# Minibinder mutations against a Sphingomonadales blue copper protein

The target is a blue (type 1) copper domain-containing protein from Sphingomonadales.

Target sequence: MADAQVVEVELSNFDFTPSTIRLDADKAYALHIVNTASGGHDFTAPEFFAASRVAPEDVASVRDGQVELGGGQTATIHLVPSAGTFSLICTHTGHALLGMKGTIVVS

Starting binder sequence: QRNFSRREKRRIFFSFREMVRKNFSLEEFRGLSREKAEALYSEFGRKNYGPEAARQLLPYLDEAVEVVLQ

Predicted complex (target, then binder):
């Protein structure tokens, strides 16, 4: 926690920014997720979260590998990821079709 | 040639409206380009009624959009 690097991800209509999130394996991160849109979005990456050690205080914020954010909301998830390449989508029907997809690369 | 009764089309348009309202704010939906609105409607049709039905429903995009916005 004392040395966690902040990684910022913006949710918008209809993008993750950045769309490719690059992390180092076995390093501590504070994943800061910000929904700047007025409508709801989510950060869904079940394989990424399953391959990560999520801080106990943040486990409740990650339901079924998903962080749901209403308009203007933020969440911070403290985690240590394992190496891999993982899909990231918004699961709101239609949003991924409209471009709300990303990739998490942990090396 | 159209293969949908008036009643069937009405039910389909209301189902489309429900999906849109659950997943988009009105502002988000109004902000979609015609191409993106068509893609969304086509995907809805394919998912719920199959690819042939989705093709047959495409000419009714403007009516479906009107139902969403009412």
């Amino acid at each position: 926690m004392a040395d966690a690097q902040v990684v910022e991800v913006e949710l918008s209509n209809f993008d993750f920014t950045p769309s490719t999130i690059r992390l180092d394996a076995d390093k501590a991160y504070a994943l800061h997720i910000v929904n700047t849109a007025s409508g709801g979005h989510d950060f869904t990456a079940p394989e990424f979260f399953a391959a990560s050690r999520v801080a106990p205080e943040d486990v409740a914020s990650v339901r079924d590998g998903q962080v749901e954010l209403g308009g203007g909301q933020t969440a911070t998830i403290h985690l240590v990821p394992s190496a891999g390449t993982f899909s990231l989508i918004c699961t709101h029907t239609g949003h991924a079709l409209l471009g709300m997809k990303g990739t998490i690369v942990v090396s | 040639q159209r293969n949908f009764s008036r009643r069937e089309k009405r039910r389909i348009f209301f189902s489309f409206r429900e999906m849109v309202r659950k997943n988009f704010s009105l502002e988000e939906f109004r902000g979609l380009s015609r191409e993106k609105a068509e893609a969304l409607y086509s995907e809805f049709g394919r998912k719920n009624y199959g690819p042939e039905a989705a093709r047959q429903l495409l000419p009714y995009l403007d009516e479906a959009v009107e139902v969403v916005l009412q």

All structures are computed, as is every judgment of whether a mutation strengthens, weakens or maintains binding; nothing is measured.

## Trial 1: p.Ala39Met

Summary for p.Ala39Met: a predicted improvement on the starting design. The starting binder, with alanine at this position in helix 3, cannot be placed on the target with confidence. The variant can, and its Met39 rests against target Leu97. The longer nonpolar side chain probably reaches a leucine surface that alanine's methyl group cannot. This variant becomes the reference, meaning the best design so far, on which the next trial is built and against which it is judged.

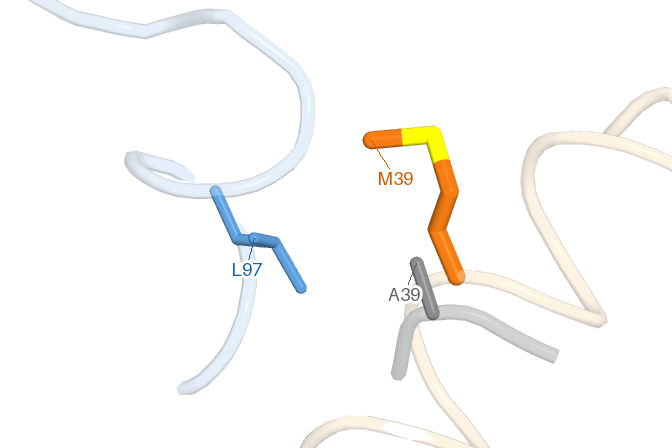
Binder p.Ala39Met beside target Leu97, with the old side chain in gray, the new one in orange and the target in blue. These views use one predicted model apiece and draw its polar contacts as dashes; a bond that most other predictions lack is treated as absent in the text.

## Trial 2: p.Phe24Val and p.Leu40Tyr

Carrying p.Phe24Val and p.Leu40Tyr, the modelled complex appears much less stable than the reference. Binder Phe24, in the loop after helix 1, lies against target Phe14, Gly94, His95 and Leu98, while binder Leu40 in helix 3 only grazes target Gly94 and Leu97. The variant has no reliable placement. Valine may leave the ring's space unfilled, and tyrosine may crowd helix 3, but the two effects cannot be separated. Neither mutation is kept.

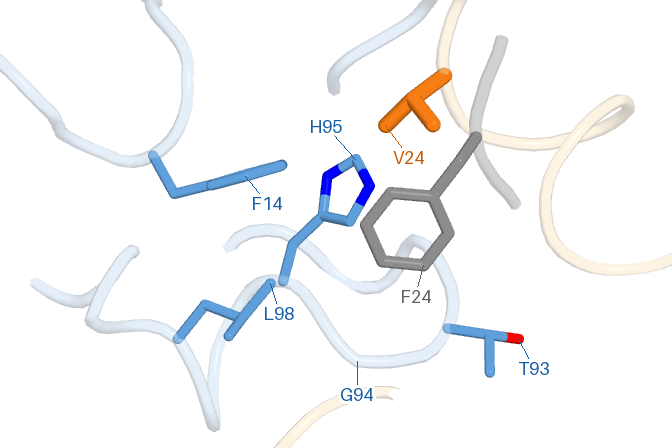
Binder p.Phe24Val with target Phe14, Thr93, Gly94, His95 and Leu98.

## Trial 3: p.Asn23Pro and p.Lys36Asp

Once p.Asn23Pro and p.Lys36Asp are in the sequence, predicted affinity is far lower. Binder Asn23, at the end of helix 1, sits against target His92 and Thr93. It hydrogen-bonds to the Thr93 backbone, and its own backbone bonds to target His95. Binder Lys36 in helix 3 leans on target Leu98. The variant's position on the target is uncertain. Proline lacks the amide side chain and restricts the backbone, while aspartate brings a short, charged group toward a leucine. Either could be responsible, and both are dropped.

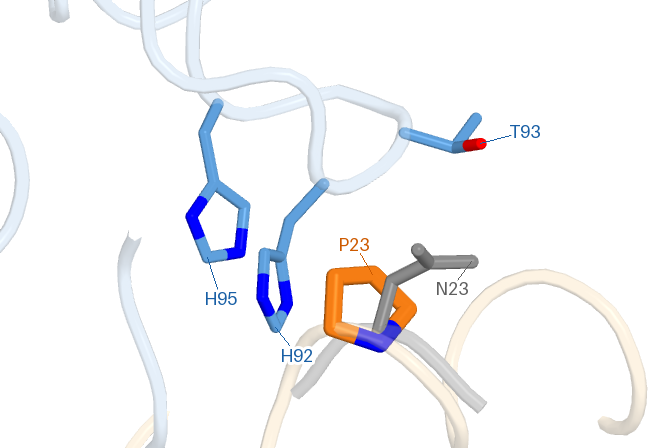
Binder p.Asn23Pro, overlaid on the earlier design's pose, with target His92, Thr93 and His95.

## Trial 4: p.Lys36Asn and p.Leu40Phe

The computed effect of p.Lys36Asn and p.Leu40Phe on binding, judged against the reference, is a large reduction. No dependable arrangement of the complex emerges. Asparagine may be too short to replace binder Lys36 against target Leu98, and phenylalanine may be too bulky where binder Leu40 brushes target Gly94 and Leu97. The loss belongs to the pair, which is discarded.

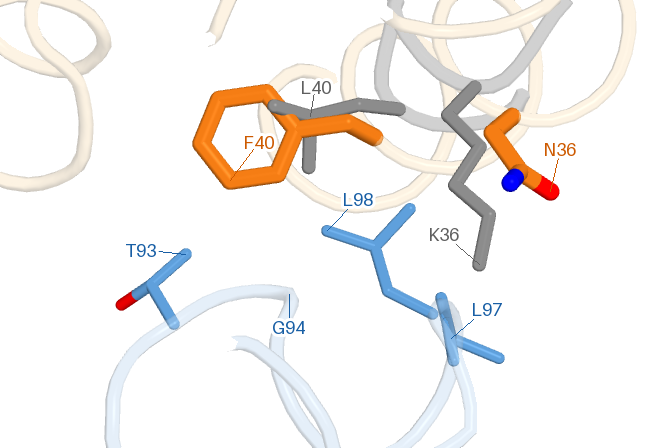
Binder p.Leu40Phe and p.Lys36Asn with target Thr93, Gly94, Leu97 and Leu98.

## Trial 5: p.Glu28Pro

Flag on p.Glu28Pro: a large predicted affinity loss. Binder Glu28 in helix 2 contacts target Asn13 and Gly39 and hydrogen-bonds to the backbone of that glycine. With proline, the binder no longer docks convincingly. Proline offers neither glutamate's reach nor its polar tip, and it may also distort the helix. The reference keeps Glu28.

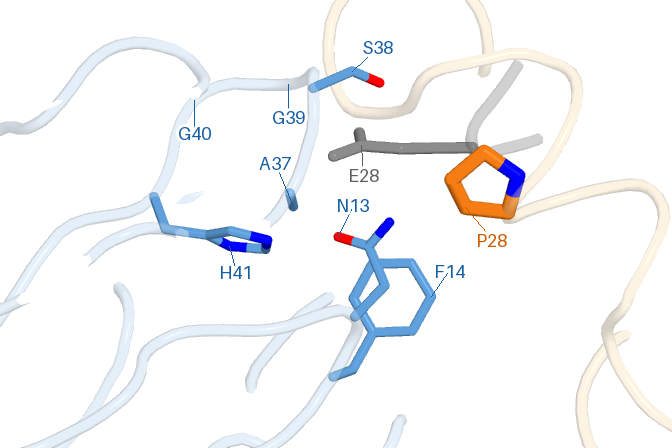
Binder p.Glu28Pro with target Asn13, Phe14, Ala37, Ser38, Gly39, Gly40 and His41.

## Trial 6: p.Asn23Asp

Summary for p.Asn23Asp: a predicted setback. Binder Asn23 fits against target His92 and Thr93, whereas the aspartate variant has no trustworthy pose. The two side chains are nearly the same shape, so the difference is probably chemical. Asparagine can donate a hydrogen bond to the target Thr93 backbone, while charged aspartate can only accept one and is costlier to remove from water. Asn23 stays.

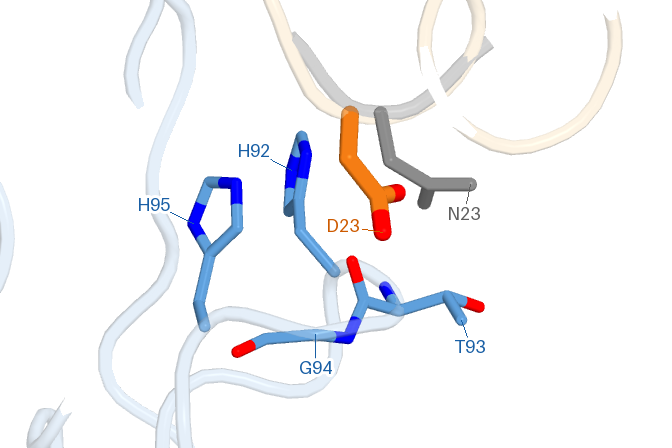
Binder p.Asn23Asp, overlaid on the earlier design's pose, with target His92, Thr93, Gly94 and His95.

## Trial 7: p.Lys36Thr

Carrying p.Lys36Thr, the complex is predicted to be far less stable than the reference. Binder Lys36 touches target Leu98, and threonine leaves the docking unresolved. Although lysine ends in a charge, its stem is hydrocarbon and can lie along a leucine. Threonine probably falls short, and its branching near the backbone is unfavorable in a helix. The mutation is not kept.

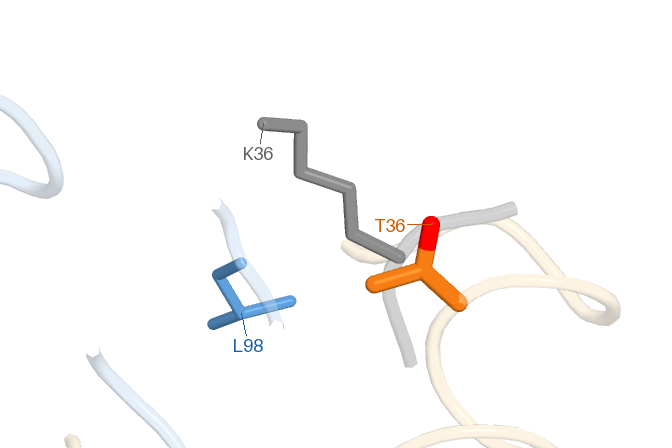
Binder p.Lys36Thr beside target Leu98.

## Trial 8: p.Phe24Leu

Once p.Phe24Leu is in the sequence, affinity is expected to be much lower. The ring of binder Phe24 meets target Phe14, Gly94, His95 and Leu98, but the leucine variant finds no credible placement. Leucine is also hydrophobic, so this site seems to need the size or flat face of the ring as well. That would fit the valine variant in trial 2. Phe24 remains.

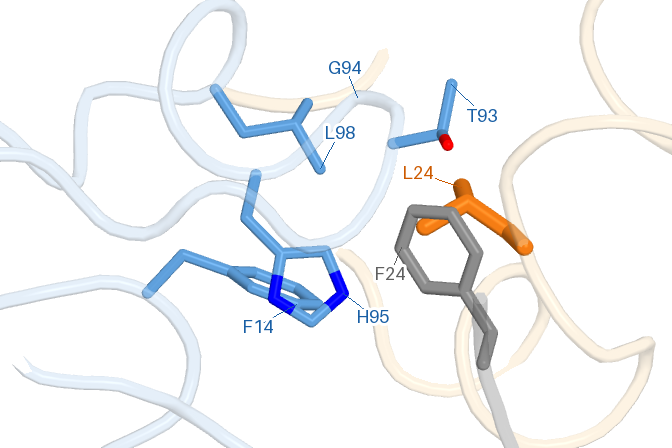
Binder p.Phe24Leu with target Phe14, Thr93, Gly94, His95 and Leu98.

## Trial 9: p.Lys9Leu

The predicted effect of p.Lys9Leu on binding, relative to the reference, is neutral. Binder position 9 in helix 1 makes no lasting contact with the target as either lysine or leucine, so the added hydrophobic surface apparently has no partner. The reference is unchanged.

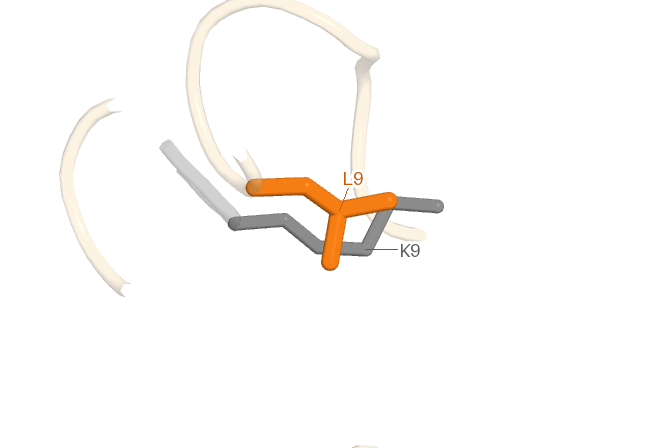
Binder p.Lys9Leu, with no target residue near enough to be drawn.

## Trial 10: p.Lys36Gln

Flag on p.Lys36Gln: a predicted affinity gain. Binder Gln36 lies against target Leu98 just as lysine does, so the contacts alone do not explain the gain. Glutamine may keep enough reach while removing a charge from beside a nonpolar residue. A need for reach would also fit the results with the shorter aspartate, asparagine and threonine, although only threonine is tested alone. Gln36 joins Met39 in the new reference.

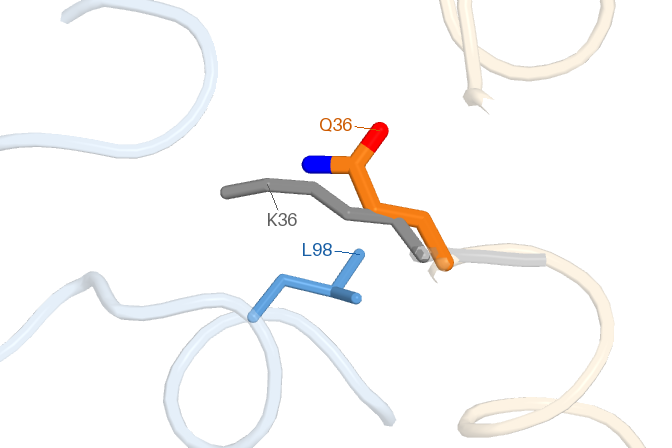
Binder p.Lys36Gln beside target Leu98.

## Trial 11: p.Glu18Arg and p.Glu28Met

Summary for p.Glu18Arg and p.Glu28Met: a large predicted improvement. Binder position 18 in helix 1 has no persistent target contact before or after. In the current reference, binder Glu28 touches target Asn13 and Gly39 and hydrogen-bonds to the Gly39 backbone and to His41. Met28 gives up those bonds and instead nestles against target Asn13, Gly39, His41 and His95. A hydrogen bond from binder Ser25 to target Ser38 also disappears.

A flexible, uncharged side chain against the histidine rings may be worth more than the lost polar contacts. However, the pair also makes the binder's net charge more positive, and Arg18 could contribute indirectly, so neither mutation can take sole credit. Both enter the reference.

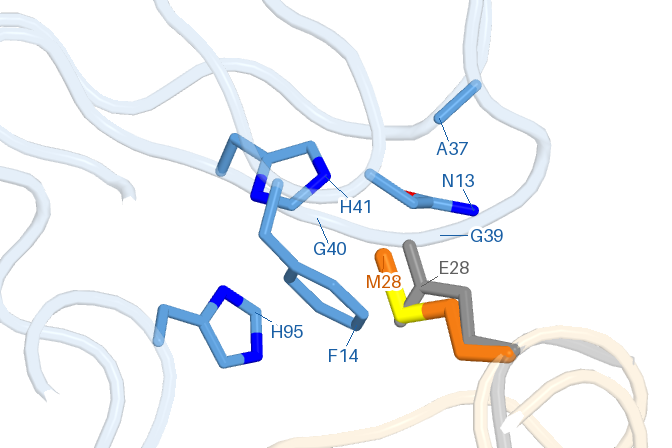
Binder p.Glu28Met with target Asn13, Phe14, Ala37, Gly39, Gly40, His41 and His95.

## Trial 12: p.Leu32Trp

Carrying p.Leu32Trp, the modelled complex appears far less stable than the reference. Binder Leu32, in the loop between helices 2 and 3, rests on target Phe14. With tryptophan, the pose becomes uncertain. An aromatic partner might seem to suit phenylalanine, but the large indole probably does not fit a space shaped for leucine. The mutation is dropped.

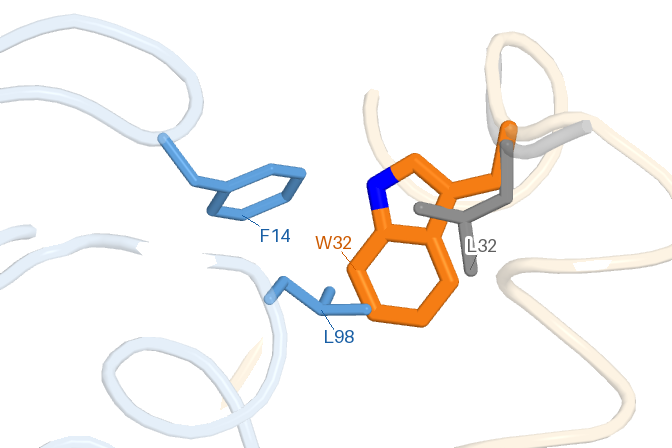
Binder p.Leu32Trp, overlaid on the earlier design's pose, with target Phe14 and Leu98.

## Trial 13: p.Ser25Thr

Once p.Ser25Thr is in the sequence, predicted affinity is essentially unchanged. Serine and threonine at this binder loop position both just skim target Ser38 and Gly39, which suggests an interface edge with room for an extra methyl group. Binder Met28 loses its contact with target His95, at no evident cost. The reference retains Ser25.

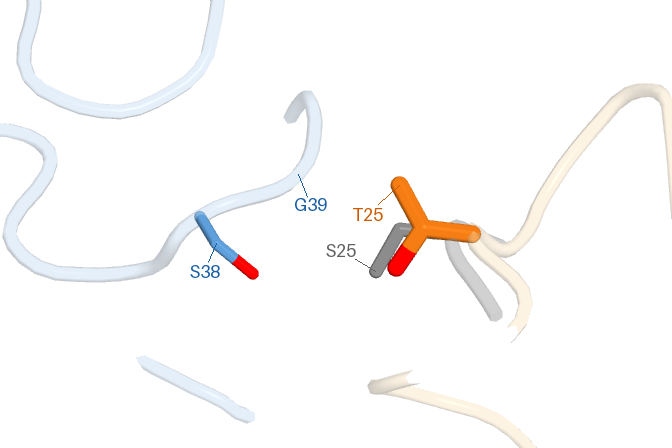
Binder p.Ser25Thr with target Ser38 and Gly39.

## Trial 14: p.Asn23Tyr

Judged against the reference, the computed effect of p.Asn23Tyr on binding is a reduction. Binder Tyr23 still sits against target His92 and Thr93, and its backbone still bonds to target His95. The hydrogen bond to the Thr93 backbone, however, is gone. Aspartate also does worse here, so both results point to the value of a compact, well-placed hydrogen-bond donor. Asn23 is retained.

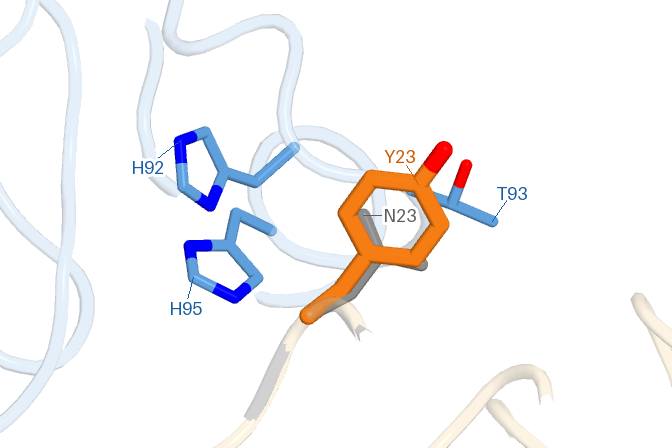
Binder p.Asn23Tyr with target His92, Thr93 and His95.

## Trial 15: p.Leu32Ile

Flag on p.Leu32Ile: a large predicted affinity loss. Binder Ile32 keeps the contact with target Phe14. Binder Met28 also comes to touch Phe14, and binder Leu40 settles against target Gly94 and Leu98. These added contacts do not account for the loss. Isoleucine branches closer to the backbone and may strain the loop, which together with the tryptophan result suggests that leucine's particular shape matters. Leu32 stays.

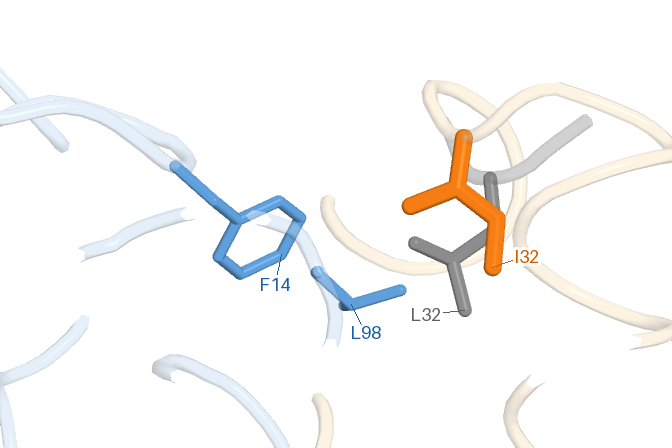
Binder p.Leu32Ile with target Phe14 and Leu98.

## Trial 16: p.Met39Thr

Summary for p.Met39Thr: a predicted neutral change. Binder Thr39 contacts target Leu97 as methionine does. This tempers the reading of trial 1: in the present background, methionine's full length seems unnecessary, and a modest step up from alanine may be enough to meet the leucine. Met39 remains in the reference.

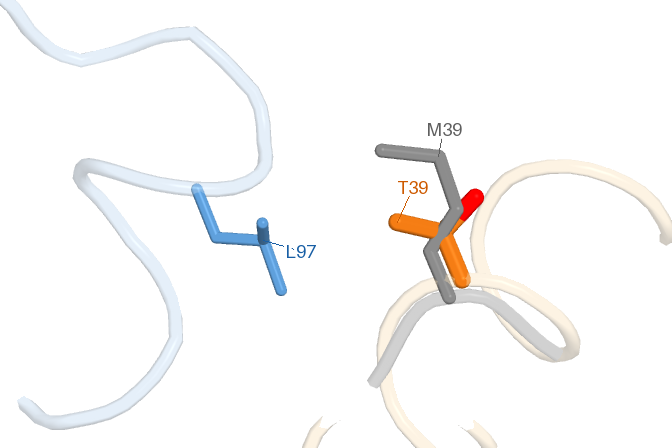
Binder p.Met39Thr beside target Leu97.

## Trial 17: p.Ser25Asp and p.Glu27Leu

Carrying p.Ser25Asp and p.Glu27Leu, the complex is predicted to be much less stable than the reference. Binder Ser25 lightly touches target Ser38 and Gly39, and binder Glu27 in helix 2 grazes Ser38. The variant cannot be positioned reliably. Such faint contacts explain little. Aspartate may place a charge awkwardly near the target loop, or leucine may be ill suited to this polar edge, but neither is tested alone. Both are discarded.

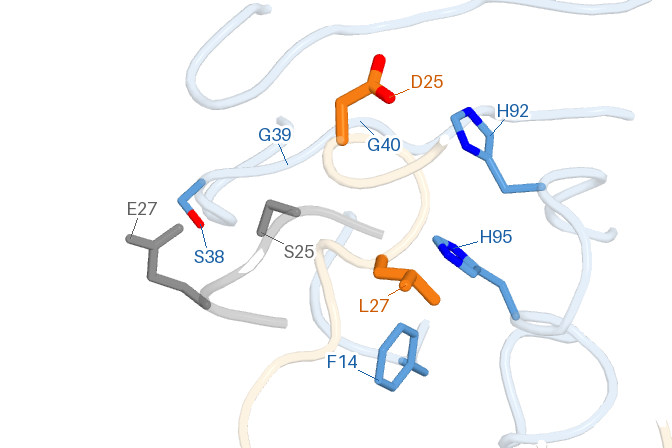
Binder p.Glu27Leu and p.Ser25Asp, overlaid on the earlier design's pose, with target Phe14, Ser38, Gly39, Gly40, His92 and His95.

## Trial 18: p.Arg21Leu and p.Met28Glu

Once p.Arg21Leu and p.Met28Glu are in the sequence, affinity is expected to be far lower. Binder position 21 in helix 1 has no stable target contact with either residue. The restored binder Glu28 touches target Asn13 and recovers its hydrogen bonds to the Gly39 backbone and His41, but it lacks methionine's snug fit against target Gly39, His41 and His95. Since Arg18 is still present, the result is consistent with Met28 mattering in trial 11. Even so, p.Arg21Leu prevents a clean attribution, and this pair also lowers the binder's net charge. Neither mutation is kept.

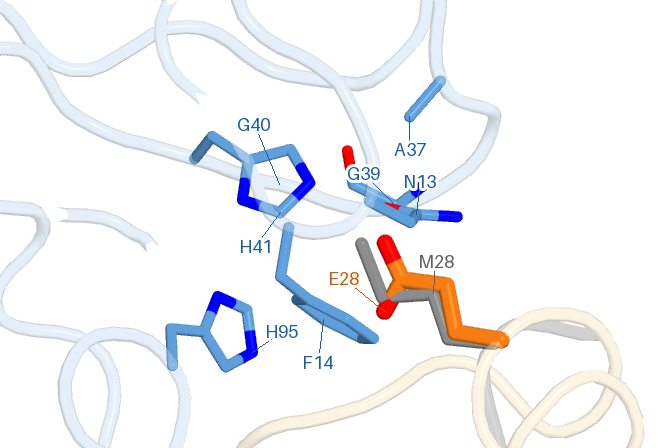
Binder p.Met28Glu with target Asn13, Phe14, Ala37, Gly39, Gly40, His41 and His95.

## The best design

The best design overall is the one from trial 11, carrying p.Glu18Arg, p.Glu28Met, p.Lys36Gln and p.Ala39Met. Its predicted binding is far better than that of the starting design, and its interface is modelled with confidence.

Final binder sequence: QRNFSRREKRRIFFSFRRMVRKNFSLEMFRGLSREQAEMLYSEFGRKNYGPEAARQLLPYLDEAVEVVLQ

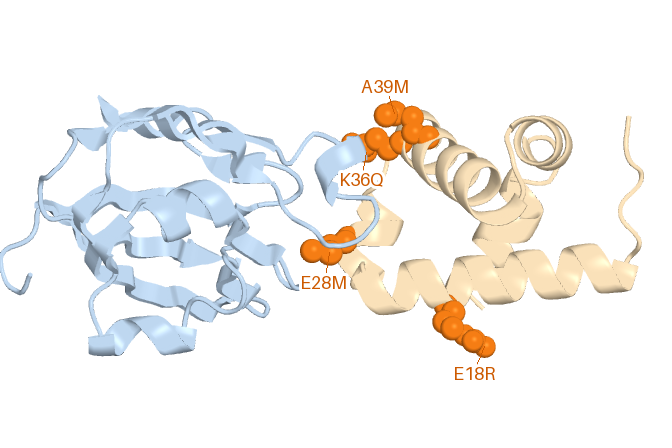
The whole final complex, with the target in pale blue, the binder in pale orange and the side chains that differ from the start as orange spheres.

## What this target wants from a binder

The predictions favor an interface centered on binder positions 23 and 24. At 23 they favor asparagine, whose compact amide can hydrogen-bond to the target Thr93 backbone. At 24 they favor phenylalanine, with its ring against target Phe14, Gly94, His95 and Leu98. Leucine is preferred at binder position 32, against target Phe14. Methionine at 28, against target Asn13, Gly39, His41 and His95, appears preferable to glutamate despite the lost hydrogen bonds, although that evidence comes from paired mutations.

Binder helix 3 covers the target's leucines. At 36, the predictions favor a fairly long, uncharged side chain, glutamine, against Leu98. At 39, methionine and threonine serve about equally against Leu97. Binder Met19 on target Thr93 and binder Glu43 on target Leu97 complete the interface, but their preferences are untested.

The predictions argue against aspartate or tyrosine at binder position 23, a smaller aliphatic residue at 24, proline at 28, tryptophan or isoleucine at 32, and short side chains at 36. Aromatics at 40, proline at 23, aspartate at 25 and leucine at 21 or 27 are suspect, but only as members of unfavorable pairs. Overall, the predictions favor side chains of the right shape and chemistry for each spot over added bulk or additional contacts.